# Fitting a nanobody to an archaeal DUF3303 protein

A lysine, with its long hydrocarbon stem and charged tip, stands just past a largely hydrophobic strand in our target, an archaeal DUF3303 domain-containing protein. Every structure and outcome here is a prediction, and none comes from measurement.

The target sequence is: MVGVMFKKVLLRHGFRRNRRSDELQYITHWDNVGGVYVTLKPKMAIVEIKDRNVIHVFKSAKELDAFIKNLRESSIPFM

The starting nanobody is: EVQLVESGGGLVQAGGSLRLSCVASGITISDNVMAWYRQPPGNERDWVATIYDDATFYADSVKGRFTVSRDNAKNTLYLQMNSLEPEDTATYYCWDQSNQIWGQGTLVTVSS

Folding the sequences together gives this model.
Amino acid sequence: MVGVMFKKVLLRHGFRRNRRSDELQYITHWDNVGGVYVTLKPKMAIVEIKDRNVIHVFKSAKELDAFIKNLRESSIPFM
Amino acid sequence: EVQLVESGGGLVQAGGSLRLSCVASGITISDNVMAWYRQPPGNERDWVATIYDDATFYADSVKGRFTVSRDNAKNTLYLQMNSLEPEDTATYYCWDQSNQIWGQGTLVTVSS
Repeated sequence: MVGVMFKKVLLRHGFRRNRRSDELQYITHWDNVGGVYVTLKPKMAIVEIKDRNVIHVFKSAKELDAFIKNLRESSIPFM
Repeated sequence: EVQLVESGGGLVQAGGSLRLSCVASGITISDNVMAWYRQPPGNERDWVATIYDDATFYADSVKGRFTVSRDNAKNTLYLQMNSLEPEDTATYYCWDQSNQIWGQGTLVTVSS
């Protein structure tokens, strides 16, 4: 059920399915972060933040959710 | 406190092989997401490979040629690079996701 929990987290945060990808990939864009791409594998989520050129990997939807919350909140501190 | 030190880079002819090492201190690499990145001369840093638990992931450009592994007893991450091409010329960096710490890098130069 790990993939289902990842998908729920991503949809809750406004990610949309990237239907142009051969992978099970979700994408969003936030002004102060840039493009964020998440590829779902059977047991993990692979997060790519284009402007930072790094990959984050999570086996837990709880950790993925916490990472995304922190990324979003630190990115919109003055609204 | 947390340090990553790469070694094993050098000059090698196309078609050759090298094994890079990344010795970690202040963390236990078996508990972390560890990765290799490379920065070709004059270009941005590119992801190469990641290891987490029993899972490994590779950039398309290195699949089948590079293997990431670790030796938990030595707290050391490895990158075995085979069938090297001039396009693999770069400074290679070890990276730890939990602390977002980079090593100093080790230069690999592949000549024709």

Numbering runs sequentially along each chain, with no antibody scheme. Initially, binder Tyr37 and Gln97 hydrogen-bond to the strand's backbone at target Ile55 and Val57, while the CDR2 loop meets target Met44, Ile46 and that lysine, Lys59. Each round mutates the best design so far, called the reference.

1. What happens when Y52V puts a small, branched side chain in CDR2? Predicted affinity is higher, and this becomes the reference. Tyr52 lies against target Val57 and Lys59, whereas Val52 touches Met44 and Lys59. Binder Trp95 and Trp102 also pick up target Met79, so the smaller residue may let the whole interface settle differently.

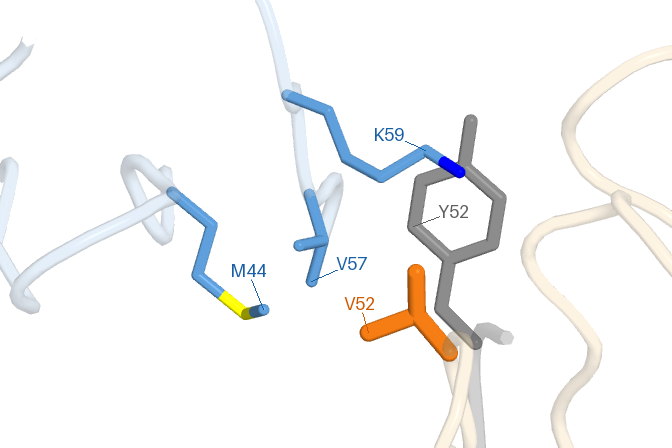
Y52V beside target Met44, Val57 and Lys59, with the old side chain gray, the new one orange and target residues blue. These views use one predicted model apiece and draw its polar contacts as dashes; the text follows the consensus of the predictions, so the two can differ.

2. How does A55I/F57I, with two isoleucines in CDR2, fare? It brings a predicted gain, and both mutations are carried forward. Binder position 55 keeps target Met44 with a larger hydrophobic group, while position 57 keeps target Ile46 and gives up Met44. This round cannot divide the credit between them.

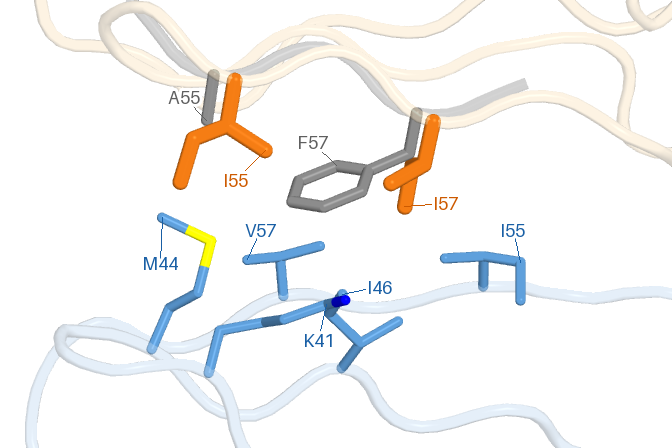
A55I/F57I with target Met44, Ile46 and their neighbors.

3. What does V33D do in CDR1? The calculation strongly disfavors it. Val33 rests on target Val57, and with aspartate the binder cannot be placed reliably. A plausible reason is the cost of stripping water from a carboxylate that then faces hydrocarbon.

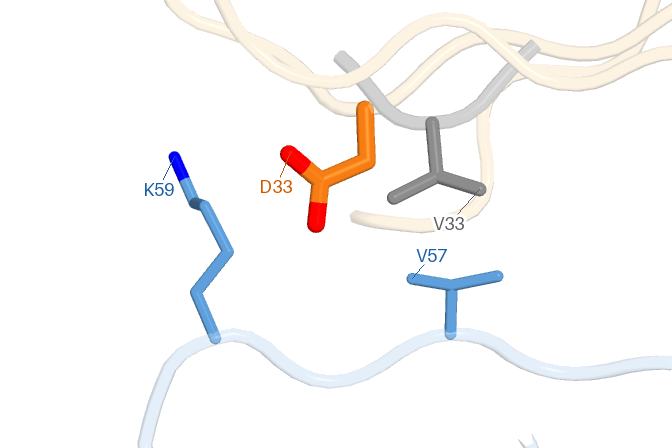
V33D near target Val57 and Lys59.

4. What about shrinking three side chains with V33A/I57V/W95S? The predicted loss is large. The original residues touch target Val57, Ile46 and His56, respectively, and the variant has no dependable binding geometry. Lost packing is a likely cause, though no single mutation can be blamed.

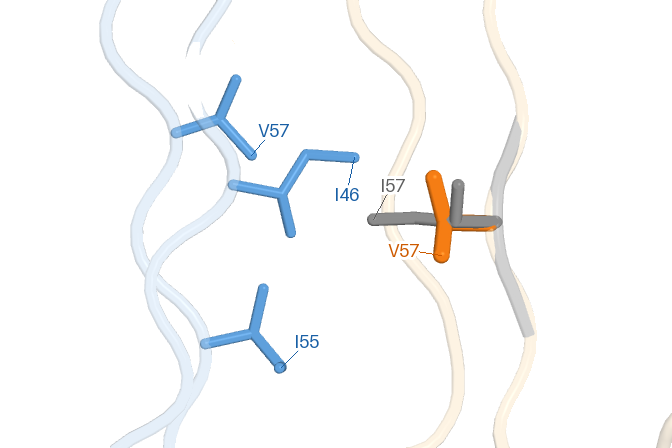
I57V near target Ile46, Ile55 and Val57, with the variant laid onto the reference pose.

5. Where does D53G/I55Y/Q100K take us? The model finds it more likely to bind, and it becomes the reference. Gly53 gives up a salt bridge to target Lys59, and Tyr55 stays on target Met44. In CDR3, where glutamine had no lasting partner, Lys100 lies against target Met79 and hydrogen-bonds to its backbone. Binder Asp31 gains a backbone hydrogen bond to target Lys59, and binder Tyr37 and Trp95 reach target Phe78. Several of these changes could contribute.

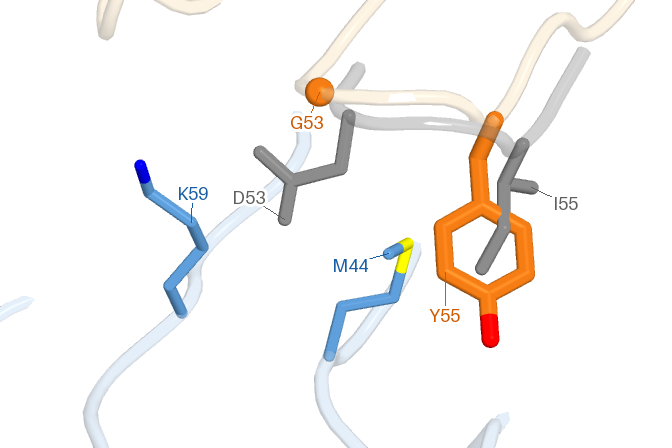
D53G/I55Y beside target Met44 and Lys59.

6. How does the interface respond to V33L/V52T/W95Y? Predicted affinity is much lower. In the reference, Val33 touches target Val57, Val52 target Met44 and Lys59, and Trp95 target Phe78. The variant yields no trustworthy structure, so extra bulk at 33, a hydroxyl at 52 and a smaller ring at 95 all remain suspects.

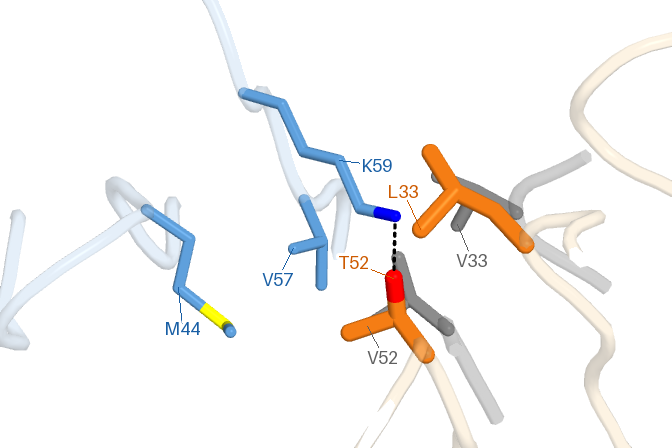
V33L/V52T with target Met44, Val57 and Lys59.

7. What if V52Y restores the starting tyrosine? The change is computed to be unfavorable. The ring keeps target Lys59 but trades Met44 for Val57. Binder Tyr37 gains target Val54, while binder Asp31 loses its bond to Lys59. Together with round 1, this suggests that a compact residue fits better here.

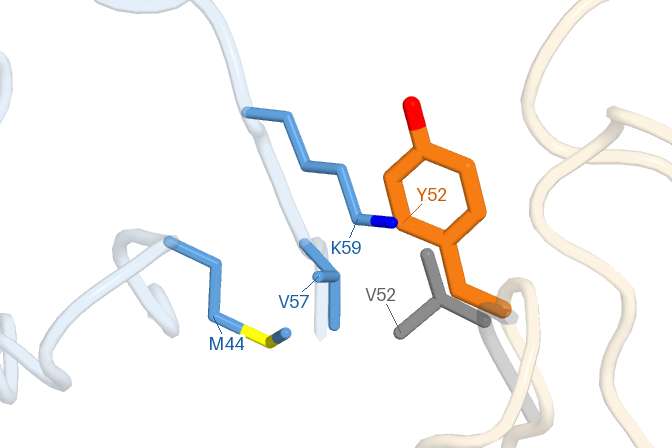
V52Y among target Met44, Val57 and Lys59.

8. What comes of G53D/Y55D, which places two acids near target lysines? The result is a predicted loss. Asp53 pairs with target Lys59, and Asp55 pairs with target Lys43 while retaining Met44. However, the hydrogen bonds from binder Asp31 and Lys100 disappear, as does the contact of Trp95 with target Phe78. Salt bridges compete with water and may not repay those losses.

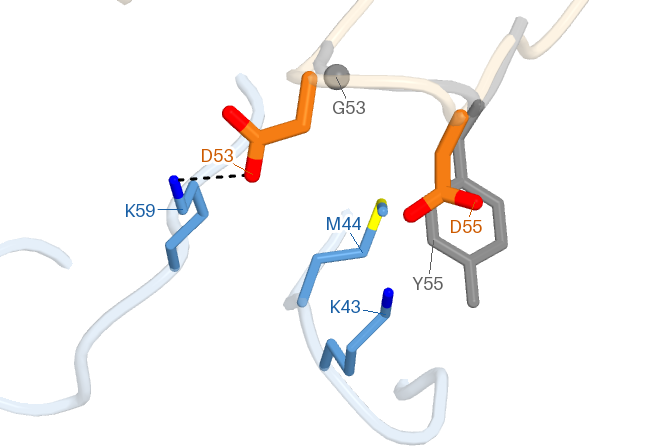
G53D/Y55D with target Lys43, Met44 and Lys59.

9. Which way does T50F/V52Y/Y55D move the prediction? Binding becomes far less likely, by the model. Thr50 only grazes target Ile55 and Val57, while binder Val52 and Tyr55 share target Met44. With all three replaced, no reliable complex emerges, so there are no new contacts to interpret.

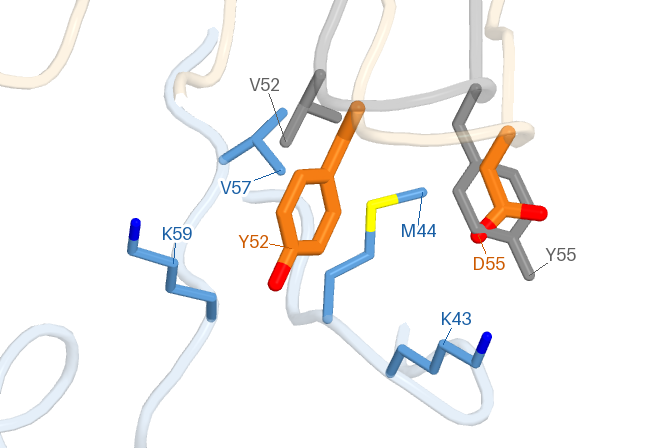
V52Y/Y55D near target Lys43, Met44, Val57 and Lys59.

10. And V52Y/Y55D, with Thr50 left in place? This is strongly disfavored by the calculation. Tyr52 touches target Val57, Phe58 and Lys59, with a backbone hydrogen bond to the last, and Asp55 forms salt bridges with target Lys43 and Lys59. Yet binder Asp31, Val33 and Tyr37 lose target Lys59, Val57 and Phe78, respectively. The new CDR2 contacts seem to come at the expense of more valuable ones.

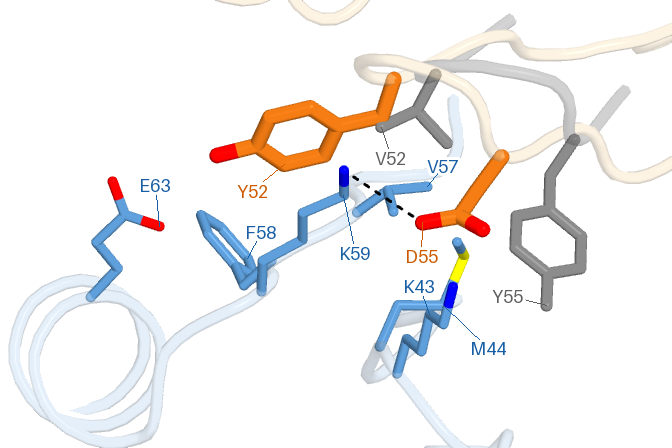
V52Y/Y55D with target Lys43, Met44, Val57, Phe58 and Lys59.

11. What do the two aromatic rings of T50F/V52Y bring? They bring a large predicted loss. The smaller originals sit by target Ile55 and Val57 (Thr50) and target Met44 and Lys59 (Val52). The variant's placement is uncertain, so crowding against the strand is only an inference.

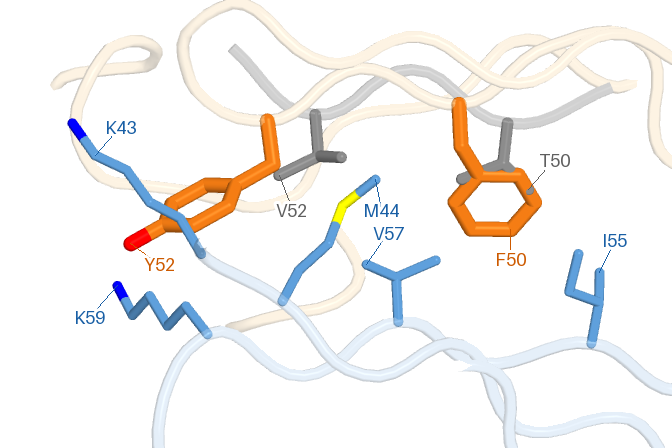
T50F/V52Y near target Met44, Ile55, Val57 and Lys59.

12. How does I57F behave by itself? Predicted affinity falls sharply. Ile57 rests against target Ile46, and phenylalanine leaves the model without a convincing arrangement. The starting design accommodates this same ring, so its cost probably depends on the surrounding residues.

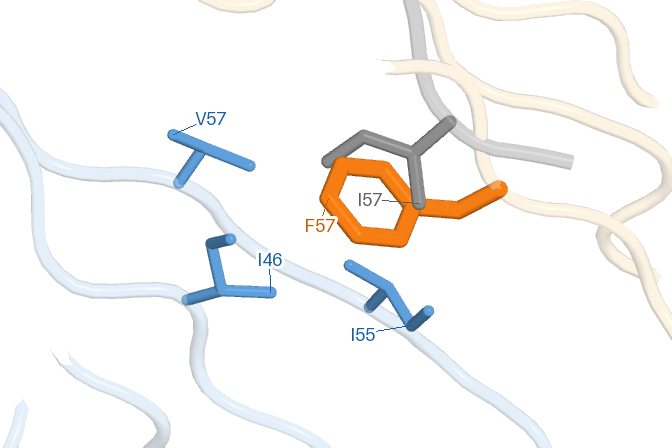
I57F beside target Ile46, Ile55 and Val57.

13. What is the effect of Y55D alone? The calculation disfavors it. Aspartate keeps target Met44 and adds salt bridges to target Lys43 and Lys59, but binder Asp31, Val33 and Tyr37 lose the same contacts as in round 10, despite new packing on target Val54 and Val57. A broad ring may suit methionine's polarizable side chain better than a carboxylate does.

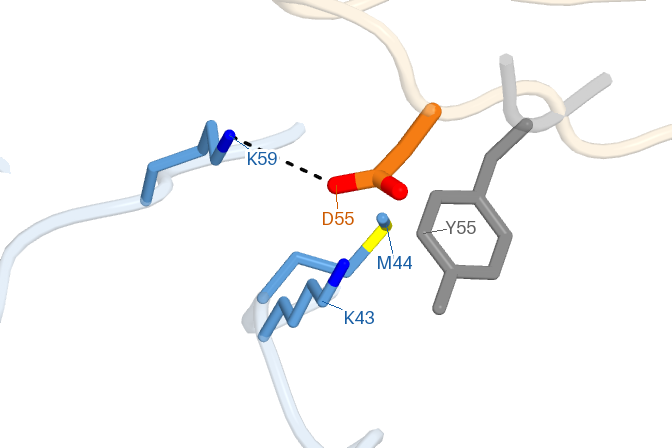
Y55D with target Lys43, Met44 and Lys59.

14. What happens when the two are combined as Y55D/I57F? The pair is computed to be highly unfavorable. It replaces residues that cover target Met44 and Ile46, and no credible pose results. This agrees with the behavior of each mutation alone.

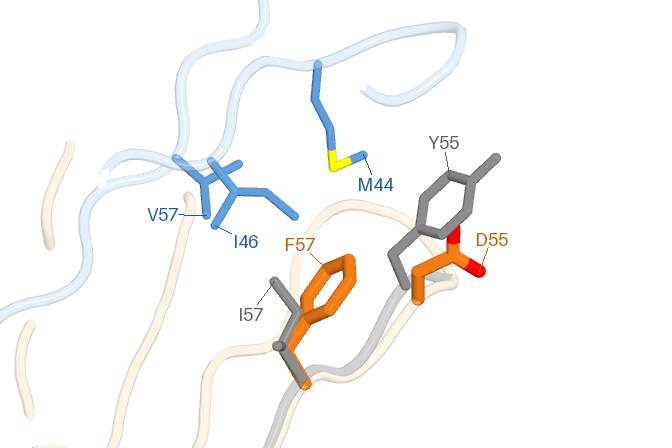
Y55D/I57F near target Met44, Ile46 and Val57, with the variant laid onto the reference pose.

15. How about V52Y/I57F, which returns two starting aromatics? Predicted affinity is lower. Tyr52 keeps target Met44 and Lys59, and Phe57 touches target Met44 as well as Ile46, but binder Asp31 loses its hydrogen bond. The loss is milder than with I57F alone, suggesting that these positions influence each other.

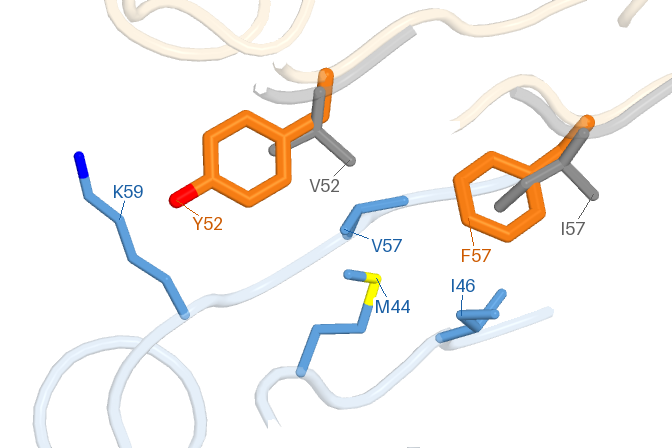
V52Y/I57F with target Met44, Ile46, Val57 and Lys59.

16. What does T50F do on its own? It causes a large predicted loss. Phenylalanine presses on target Ile55 and Val57, which threonine only brushes. Binder Tyr37 gains target Met79 but loses Phe78 and its hydrogen bond to the Ile55 backbone, and binder contacts with target Asn53 rearrange. Filling the apparent space may push the framework out of position.

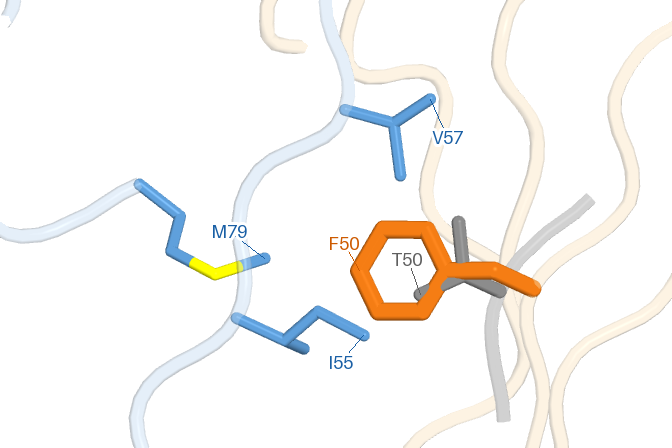
T50F near target Ile55, Val57 and Met79.

17. Where does T50F/I57F land? By the model, it is much less likely to bind. Two rings replace smaller side chains facing target Ile46, Ile55 and Val57, and the complex is too uncertain to read. Neither mutation appears to compensate for the other.

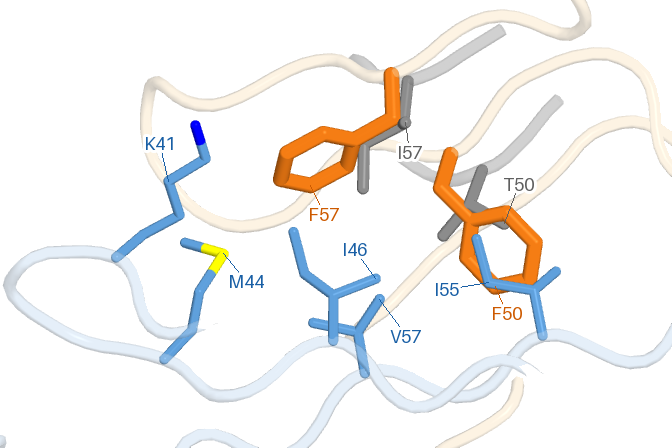
T50F/I57F with target Ile46, Ile55, Val57 and their neighbors.

18. What follows from G53D/I57F? Predicted affinity is far lower. Asp53 reaches target Met44 and Lys59, and Phe57 spreads from target Ile46 onto Ile55 and Val57. The binder shifts, however: its Tyr37 loses target Ile55 and Phe78, and its Asp46 loses a hydrogen bond to target Asn53. Added local contact again seems to cost framework contact.

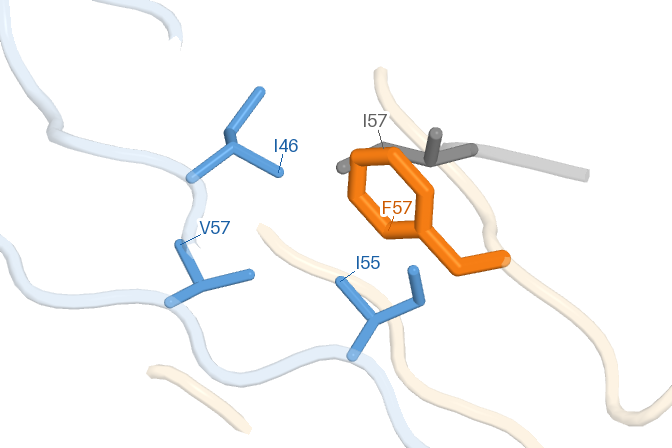
I57F alongside target Ile46, Ile55 and Val57.

19. And what of G53D alone? Predicted affinity is essentially unchanged, and the reference stays. Glycine has no steady partner, while aspartate forms a salt bridge to target Lys59 as binder Asp31 loses its bond to that residue, perhaps an even trade. This points to the accompanying mutations as the main causes in rounds 5, 8 and 18.

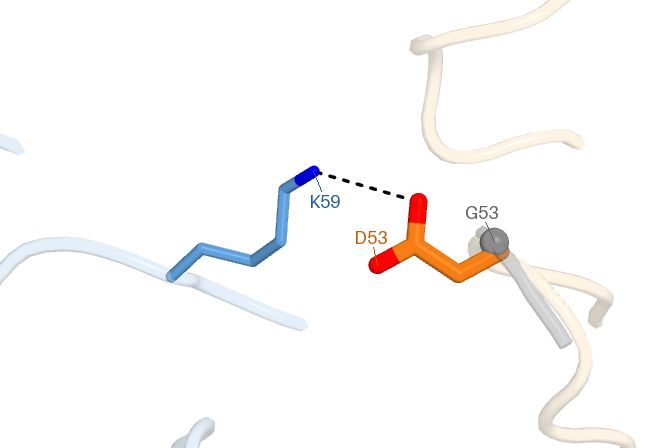
G53D beside target Lys59.

The best design overall comes from round 5 and carries Y52V/D53G/A55Y/F57I/Q100K. Its predicted affinity is much higher than that of the starting nanobody, and its interface is modelled with moderate confidence.

Its sequence is: EVQLVESGGGLVQAGGSLRLSCVASGITISDNVMAWYRQPPGNERDWVATIVGDYTIYADSVKGRFTVSRDNAKNTLYLQMNSLEPEDTATYYCWDQSNKIWGQGTLVTVSS

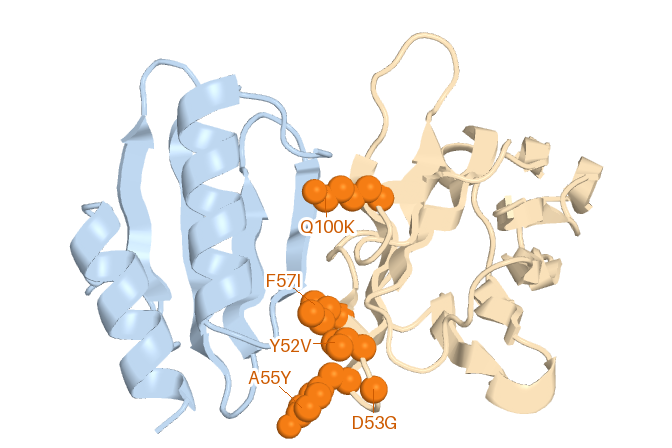
The whole final complex, with the target pale blue, the binder pale orange and side chains that differ from the start as orange spheres.

So what does this target want? The predictions favor a binder that hydrogen-bonds along its strand, with Asp46 and Trp47 at target Asn53, Tyr37 at target Ile55 and Gln97 at target Val57. Around these they favor modest hydrophobic side chains: Val33 on target Val57, Val52 on target Met44 and Lys59, and Ile57 on target Ile46. Tyrosine is preferred to aspartate at binder position 55, over target Met44, while position 53 accepts glycine or aspartate. At the target's tail, binder Tyr37, Trp95 and Trp102 meet Phe78 and binder Lys100 meets Met79, although their separate contributions are untested.

The calculations argue against an acid at binder position 33 or 55 and against aromatic rings at 50, 52 or 57. They also warn against adding a salt bridge or extra packing at the expense of the existing CDR1 and framework contacts.